# A minibinder against a metallo-beta-lactamase domain protein

The target is a metallo-beta-lactamase domain-containing protein from Phocaeicola vulgatus, and the sequence used here may represent just one domain of it.

Target sequence: MHAILNTFKSGVGDCVFMRLIKDDATFSIMIDCGKYTPEINLFIKEKLHKHIDLLIVTHIDDDHINGVCEMLIAMPEITIGKIFYNCYQLLSGEGAF

The starting design, a 90-residue minibinder: MKVRFTVISPTEVEIDFDKDLFSEEITAEDVRKFLALRMIGRFLLRNAPYIKDIILEVENLPKTEEEAEEVIKQLKEVVEKAKKKKKKAQ

Folding the sequences together gives this model.
Amino acid sequence: MHAILNTFKSGVGDCVFMRLIKDDATFSIMIDCGKYTPEINLFIKEKLHKHIDLLIVTHIDDDHINGVCEMLIAMPEITIGKIFYNCYQLLSGEGAF
Amino acid sequence: MKVRFTVISPTEVEIDFDKDLFSEEITAEDVRKFLALRMIGRFLLRNAPYIKDIILEVENLPKTEEEAEEVIKQLKEVVEKAKKKKKKAQ
């Protein structure tokens, strides 16, 4: 198995994609998006074929989710398999409320 | 699990695993691994001009971002040396 990790500038932070590849099967992951840019839109269209298997949103602030909202407006035909929302709170075994 | 990171371009890293990274159903443990891989990959890409020709091999897949930070500590020394060498060459 191998993966291809791609980064895109997305306002304050990065928007990161990871494609897990085994044999002929691909599993696509998108992690955060502060700003939805033309470069990100083109990548999702051309490399992900308008489908994301796993969307990870690490925090519930605008710097991490605003671009996801912009994506849904710009590409309403997109399909998303599973979403891990507010991921750092869910992954914390201690101190999370 | 052994992991190799190869910087392909200023925005792309190829990651090779000696085993499958996850099963069919994604768990919280799997998400921690993806975030750890993201942290290392982002560091490599941010420092790509200074780490040309570096293939990073890690004997054990970082399972958390805390473990990935240990890998990054070692890489920071390599990057700092490369920055000094590149600055002198220009």

The site combines a strand edge with a largely nonpolar surface. The binder's second strand pairs with the target strand running from M1 to T7. Its first helix lies over target V16, M18, L20, I29, I31, L54, I56 and F84, reaching L91 and the acidic D14 and D32. The loop between these binder elements passes target L20, K22 and F27.

All structures here are models, so every effect on binding is a prediction and none is a measurement. Replacements are made in the binder, and each mutant is compared with the parent sequence, the best design up to that point.

## 1. Positions 14, 22, 26 and 37

The first mutant combines E to D at position 14, F to R at position 22, I to L at position 26 and L to I at position 37. It ranks about level with the parent sequence, which is kept.

Binder D14 still rests against target H2, and I37 against target M18. In the loop, L26 trades target F27 for L54, while R22 keeps the phenylalanine's contacts with target L20 and F27. Arginine's hydrocarbon stem can plausibly stand in for part of a ring.

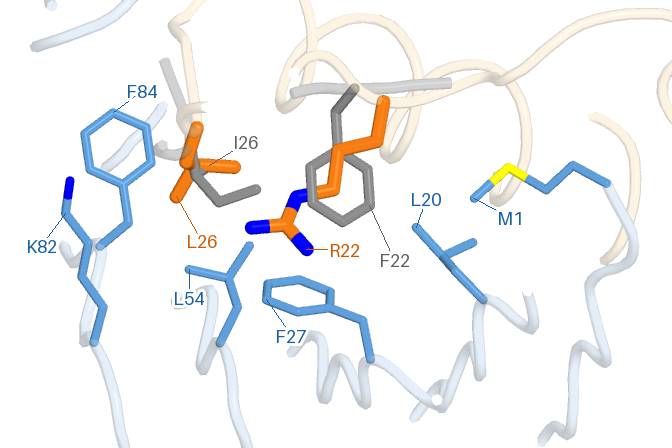
Replacements I to L at position 26 and F to R at position 22, with old side chains in gray, new ones in orange and target residues, including L20, F27 and L54, in blue. Each close-up shows one of several predicted models, with close polar atoms joined by dashes; the discussion ignores those that don't recur across predictions.

## 2. Positions 14, 16, 22 and 32

Replacing E to D at position 14, D to T at position 16, F to Y at position 22 and R to K at position 32 is predicted to be harmless but brings no gain, so the parent sequence stays.

Binder D14 hydrogen-bonds to target H2, T16 remains marginal to the interface, and Y22 keeps target L20 while exchanging F27 for M1. Binder K32 still touches target L91 but lacks the arginine's hydrogen bond to that residue's backbone. These small gains and losses may cancel.

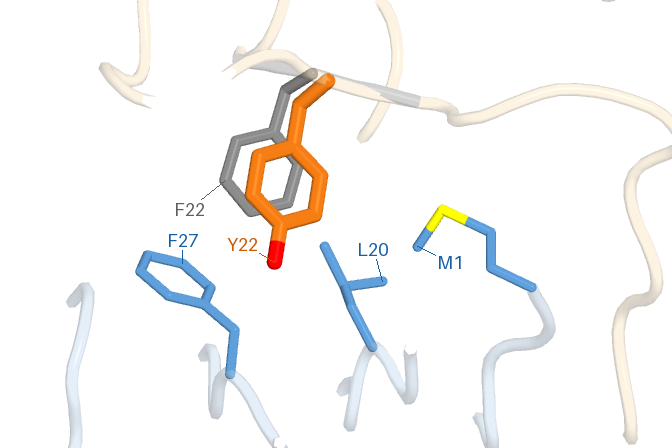
F to Y at position 22, beside target M1, L20 and F27.

## 3. Position 16

With D to I at position 16, in the pairing strand, the mutant ranks higher and becomes the parent sequence.

The contacts do not explain the gain, since both side chains only graze target M1 and H2. Elsewhere, binder L35 reaches target T58, while binder I15, F17 and L21 each give up some packing. Isoleucine generally suits strands better than aspartate does, but so does threonine, which brought no gain as part of mutant 2.

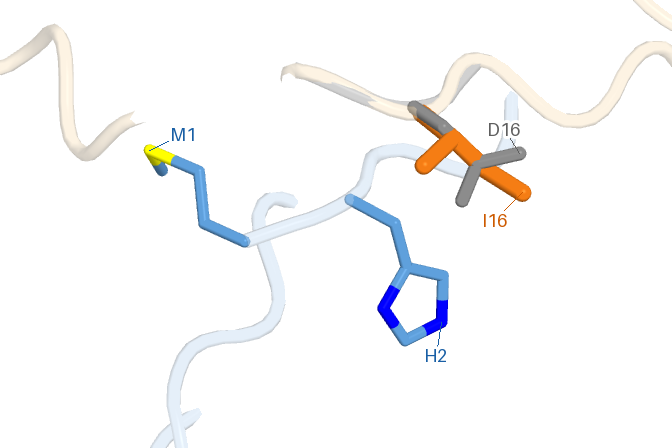
D to I at position 16, near target M1 and H2.

## 4. Position 17

The replacement F to W at position 17 is predicted to be harmful and is not adopted.

This residue closes the binder's pairing strand with a backbone hydrogen bond to target M1. Tryptophan retains that bond and the packing on M1, but contacts target A3 in place of H2. The larger ring may fit the end of the target strand less well.

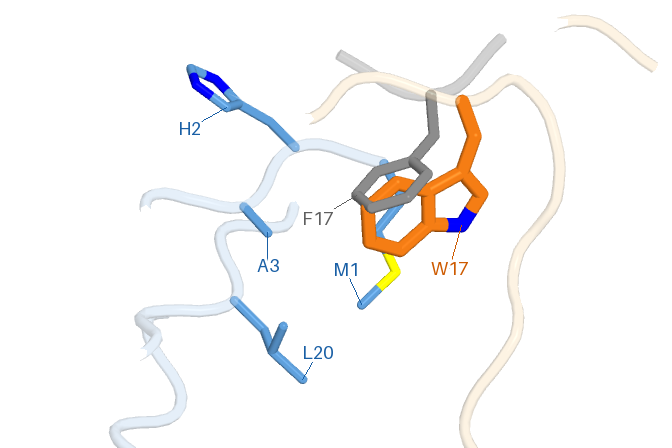
F to W at position 17, with target M1, H2, A3 and L20.

## 5. Positions 12, 19, 20 and 35

This mutant carries E to D at position 12, K to R at position 19, D to S at position 20 and L to K at position 35. It ranks far lower, leaving the parent sequence in place.

The shorter binder D12 keeps a hydrogen bond to target N6 but no longer packs on target I4. Binder R19 stays peripheral, and S20 loses the salt bridge to target K22. On the helix, K35 loses target I31 and brings a charge toward a nonpolar surface. That is a plausible cost, although no replacement is isolated here.

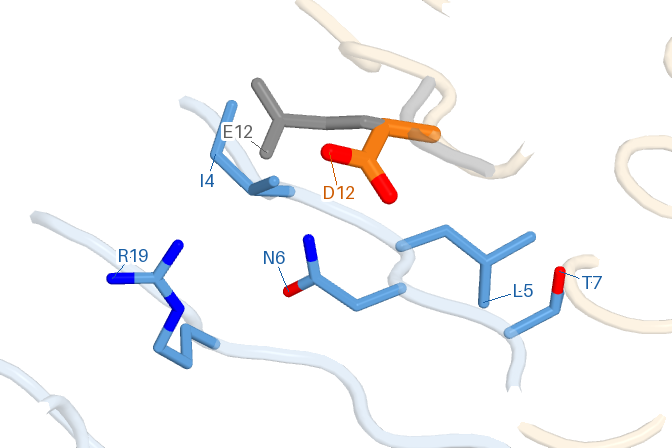
E to D at position 12, with target I4, N6 and R19 among the neighbors.

## 6. Positions 17, 26, 27 and 28

Together, F to L at position 17, I to F at position 26, T to V at position 27 and A to G at position 28 are predicted to be very harmful, and the set is discarded.

Binder L17 holds target M1 but loses H2. Binder F26 still meets target F27, and V27 and G28 hardly engage the target. Further along, binder L35 loses target I31 and T58. Glycine could loosen the start of the helix, and leucine may be a poor substitute for the ring at 17, but the two effects cannot be separated.

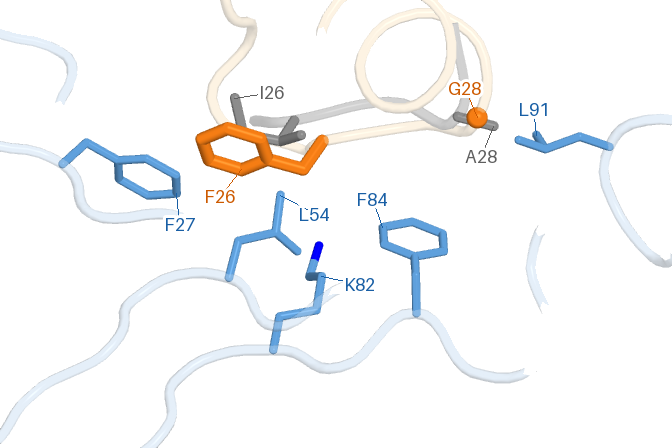
I to F at position 26 and A to G at position 28, with target F27, F84 and L91.

## 7. Position 32

Changing R to Q at position 32, on the first helix, gives a mutant that ranks lower. Arginine is retained.

In the current parent sequence, R32 has no stable contact with the target, whereas glutamine packs on target L91. Binder F22 loses target M1 and L35 loses target T58, but the pairing strand gains packing. These mixed shifts offer no clear reason for the decline.

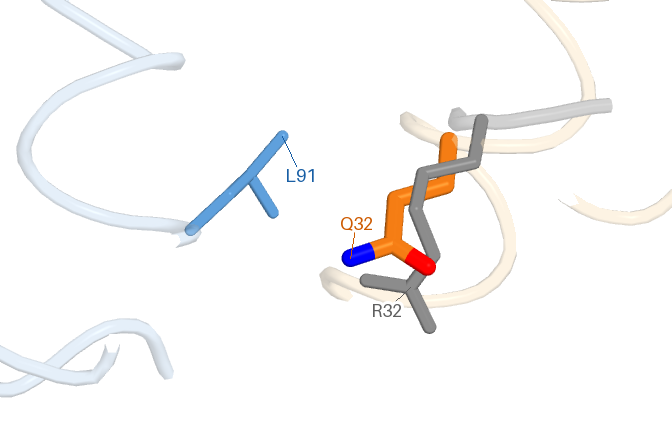
R to Q at position 32, next to target L91.

## 8. Positions 15, 17, 20 and 42

A mutant with I to V at position 15, F to Y at position 17, D to N at position 20 and R to M at position 42 ranks below the parent sequence and is set aside.

Binder V15 and Y17 preserve their backbone bonds to the target, though Y17 loses its packing on target H2. Two charge pairs disappear: binder N20 leaves target K22, and binder M42 lies against target D14 and V16 without the former salt bridge to D14. Any of these losses might contribute.

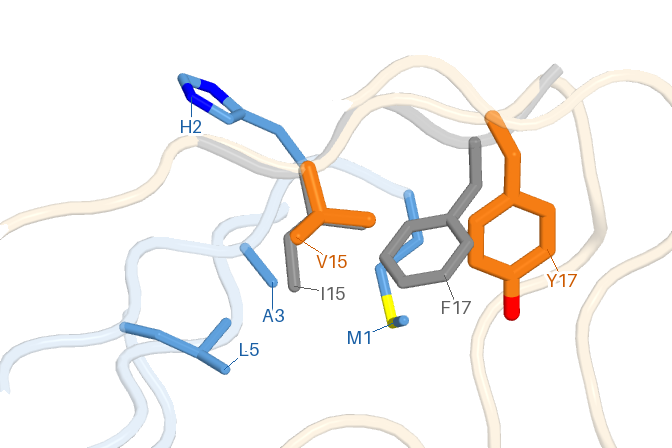
F to Y at position 17 and I to V at position 15, along target M1, H2, A3 and L5.

## 9. Position 31

Replacing V to Y at position 31 is predicted to be harmful, so valine stays.

Valine packs on target I56 and F84. Tyrosine keeps both, adds target L54 and L91, and hydrogen-bonds to target K82. Meanwhile, binder L35 loses target I31 and T58. The ring may win its contacts at the expense of the neighboring helix turn, so a wider footprint need not mean a better fit.

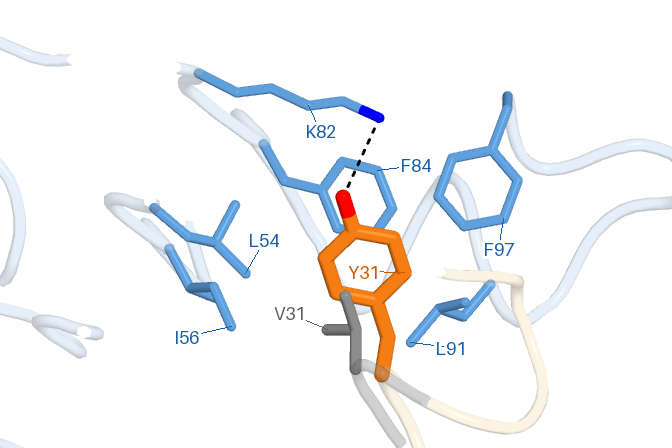
V to Y at position 31, among target L54, I56, K82, F84 and L91.

## 10. Position 19

The mutant with K to L at position 19 ranks lower and is not carried forward.

Both residues merely skim target M1 from the binder's loop, and the contacts do not account for the result. Leucine here finds no nonpolar partner, and a polar side chain may suit the loop better.

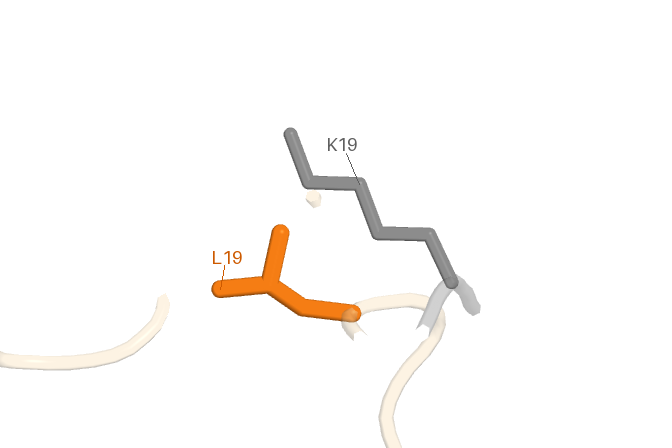
K to L at position 19, with no target residue near enough to be shown.

## 11. Positions 11, 12, 21 and 38

Here the replacements are T to I at position 11, E to F at position 12, L to W at position 21 and R to I at position 38. The mutant ranks much lower, and the parent sequence stands.

Binder I11 keeps its backbone bond to target T7, W21 packs on target M1, and F12 covers target I4 but cannot hydrogen-bond to N6. Binder I38 adds target L5 and M18 to the arginine's contacts with V16 and I31, but forfeits the salt bridge to target D32. The added nonpolar contact may not make up for the lost polar pairings.

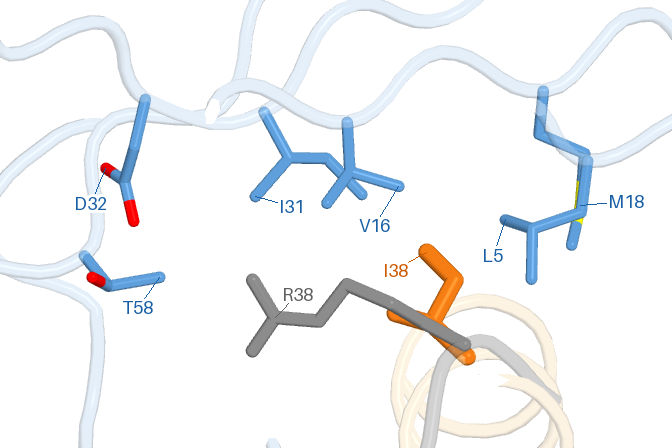
R to I at position 38, with target L5, V16, M18, I31 and D32.

## 12. Positions 14, 17, 22 and 26

The combination of E to R at position 14, F to H at position 17, F to R at position 22 and I to E at position 26 is predicted to be strongly harmful and is dropped.

Binder R14 now packs on target H2, while H17 loses that contact. Binder R22 lies against target L20 and F27, and E26 against F27. Three nonpolar side chains thus become polar or charged beside nonpolar target residues. Since R22 was tolerated in mutant 1, positions 17 and 26 are likelier sources of the penalty.

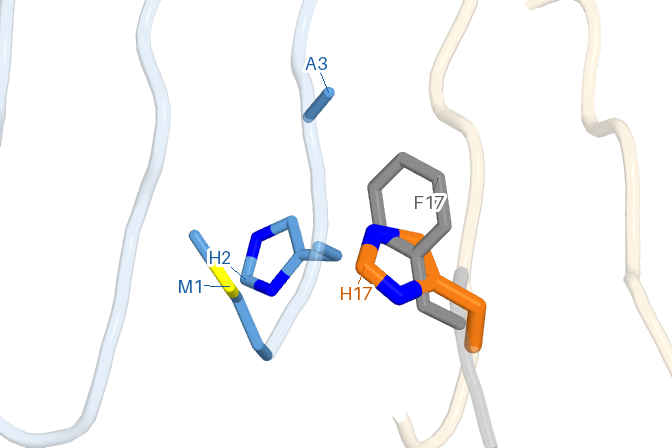
F to H at position 17, facing target M1, H2 and A3.

## 13. Position 17

On its own, F to Y at position 17 ranks lower, and phenylalanine is kept.

The backbone bond to target M1 survives, but the ring no longer packs on target M1 or H2. This replacement may account for some of the decline in mutant 8. Along with the results for tryptophan, leucine and histidine, it suggests that the spot prefers a nonpolar ring of phenylalanine's size.

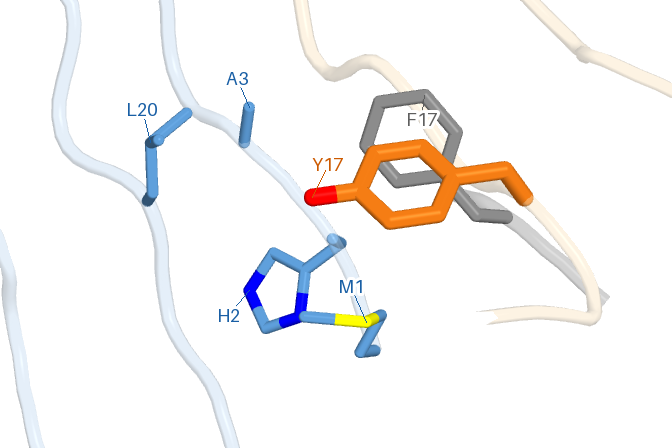
F to Y at position 17, with target M1, H2, A3 and L20.

## 14. Positions 11, 13, 21 and 31

Making T to N at position 11, V to L at position 13, L to P at position 21 and V to I at position 31 is predicted to be helpful. This mutant becomes the parent sequence.

Binder N11 keeps the backbone pairing with target T7, adds a side-chain hydrogen bond to the T7 backbone, and bonds to target N6 through its own backbone. Binder L13 preserves the pairing with target L5, and E12 gains a salt bridge to target R19. Binder P21 settles on target M1, while binder I31 keeps target F84 but not I56. Better anchoring at both ends of the strand is a reasonable inference, but the credit belongs to the group.

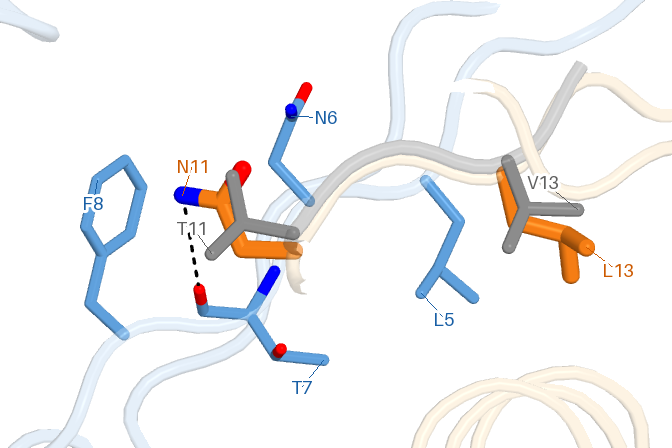
T to N at position 11 and V to L at position 13, alongside target L5, N6, T7 and F8.

## 15. Positions 20, 31, 42 and 46

With D to V at position 20, I to Y at position 31, R to L at position 42 and R to L at position 46, the ranking is essentially unchanged, as is the parent sequence.

Binder V20 loses the salt bridge to target K22, and L42 and L46 lose those to target D14. In exchange, L42 reaches target T7, and Y31 spreads across target L54, I56, F84 and L91. As in mutant 9, binder L35 loses target I31 and tyrosine yields no net gain. The new packing may offset the lost bridges, which appear dispensable in this combination.

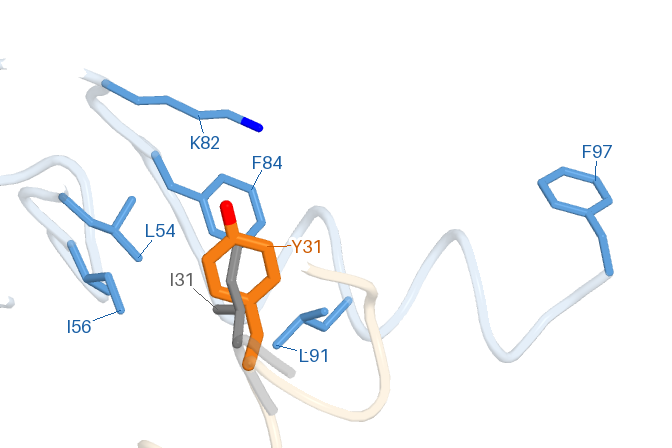
I to Y at position 31, amid target L54, I56, F84 and L91.

## 16. Positions 13, 34, 38 and 61

This mutant has L to V at position 13, F to M at position 34, R to Y at position 38 and L to R at position 61. It ranks lower and is not kept.

Binder V13 maintains strand pairing, and position 61 stays clear of the target. Binder M34 holds target I29 and L54 but loses M18 and L20, which the broader phenylalanine covers. Binder Y38 packs on target V16 and I31 without the salt bridge to D32. That bridge is also missing in mutant 11, which hints at its value, though neither mutant tests it alone.

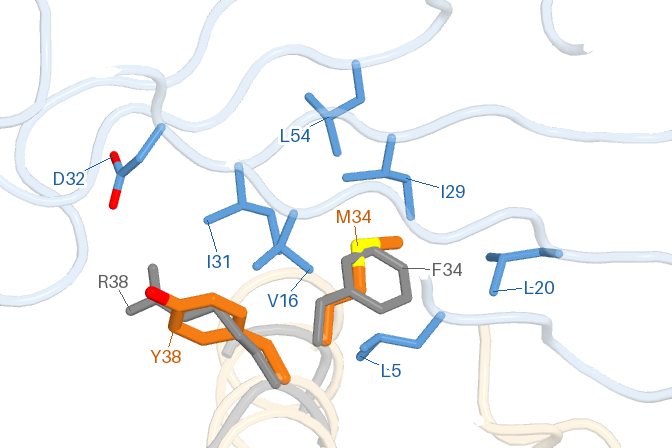
F to M at position 34 and R to Y at position 38, with target V16, L20, I29, I31, D32 and L54.

## 17. Position 20

By itself, D to N at position 20 is predicted to be harmless. With no gain, the parent sequence keeps its aspartate.

Asparagine preserves the packing on target M1 and gives up only the salt bridge to target K22. That bridge therefore seems to contribute little, and its loss is an unlikely explanation for mutants 5 and 8.

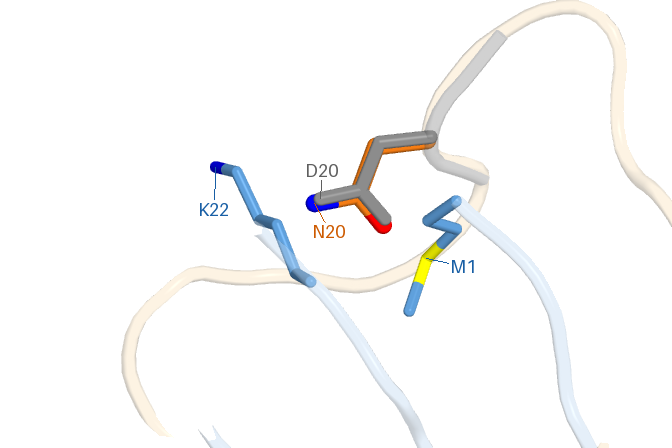
D to N at position 20, near target M1 and K22.

## 18. Positions 14, 27, 28 and 32

A mutant bearing E to R at position 14, T to V at position 27, A to V at position 28 and R to E at position 32 ranks about the same as the parent sequence and does not displace it.

Position 14 only brushes target H2 and A3, and positions 27 and 28 make no lasting contact. Binder E32 loses the packing on target L91. Two charge reversals are tolerated together, so a simple need for positive charge at 32 is unlikely to explain mutant 7.

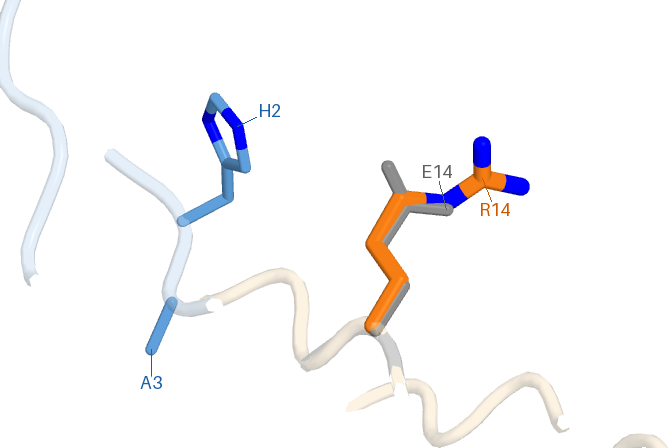
E to R at position 14, beside target H2 and A3.

## The resulting design

The best design overall is mutant 14: MKVRFTVISPNELEIIFDKDPFSEEITAEDIRKFLALRMIGRFLLRNAPYIKDIILEVENLPKTEEEAEEVIKQLKEVVEKAKKKKKKAQ

It carries D to I at position 16 from mutant 3, plus T to N at position 11, V to L at position 13, L to P at position 21 and V to I at position 31. It ranks higher than the starting design, and its interface is predicted with confidence.

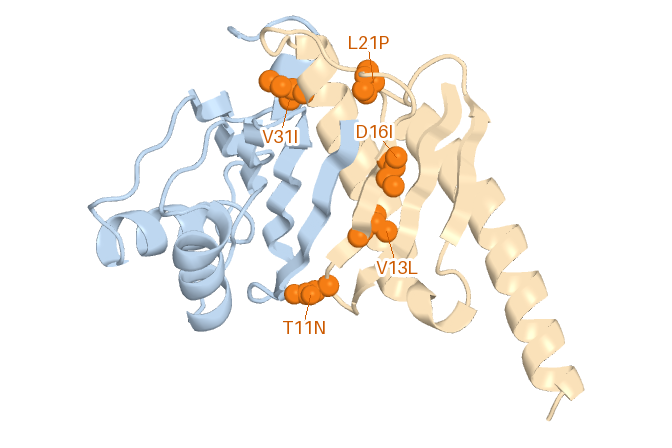
The whole final complex, with the target in pale blue, the binder in pale orange and side chains that differ from the start as orange spheres.

## What this target wants from a binder

The predictions favor a strand whose positions 11, 13, 15 and 17 pair through the backbone with target T7, L5, A3 and M1. Phenylalanine is preferred at 17, and isoleucine outranks aspartate at 16. Glutamate at 12 can reach target N6 and R19, while N11, L13 and P21 are supported only as a group with binder I31.

On the helix, the favored designs cover the target's nonpolar surface with a compact aliphatic residue at 31, phenylalanine at 34 and leucine at 35. Arginine at 38 suits its mixed surroundings, laying its stem on target V16 and I31 and its charge against target D32. The salt bridges from binder positions 20, 42 and 46 look more negotiable, and positions 14 and 22 accept varied side chains.

The predictions argue against tryptophan or tyrosine at 17, leucine at 19 and glutamine at 32. With less certainty, they also disfavor charge at 26 or 35 and glycine at 28. Extra bulk at 31 makes more contacts without any predicted gain in binding.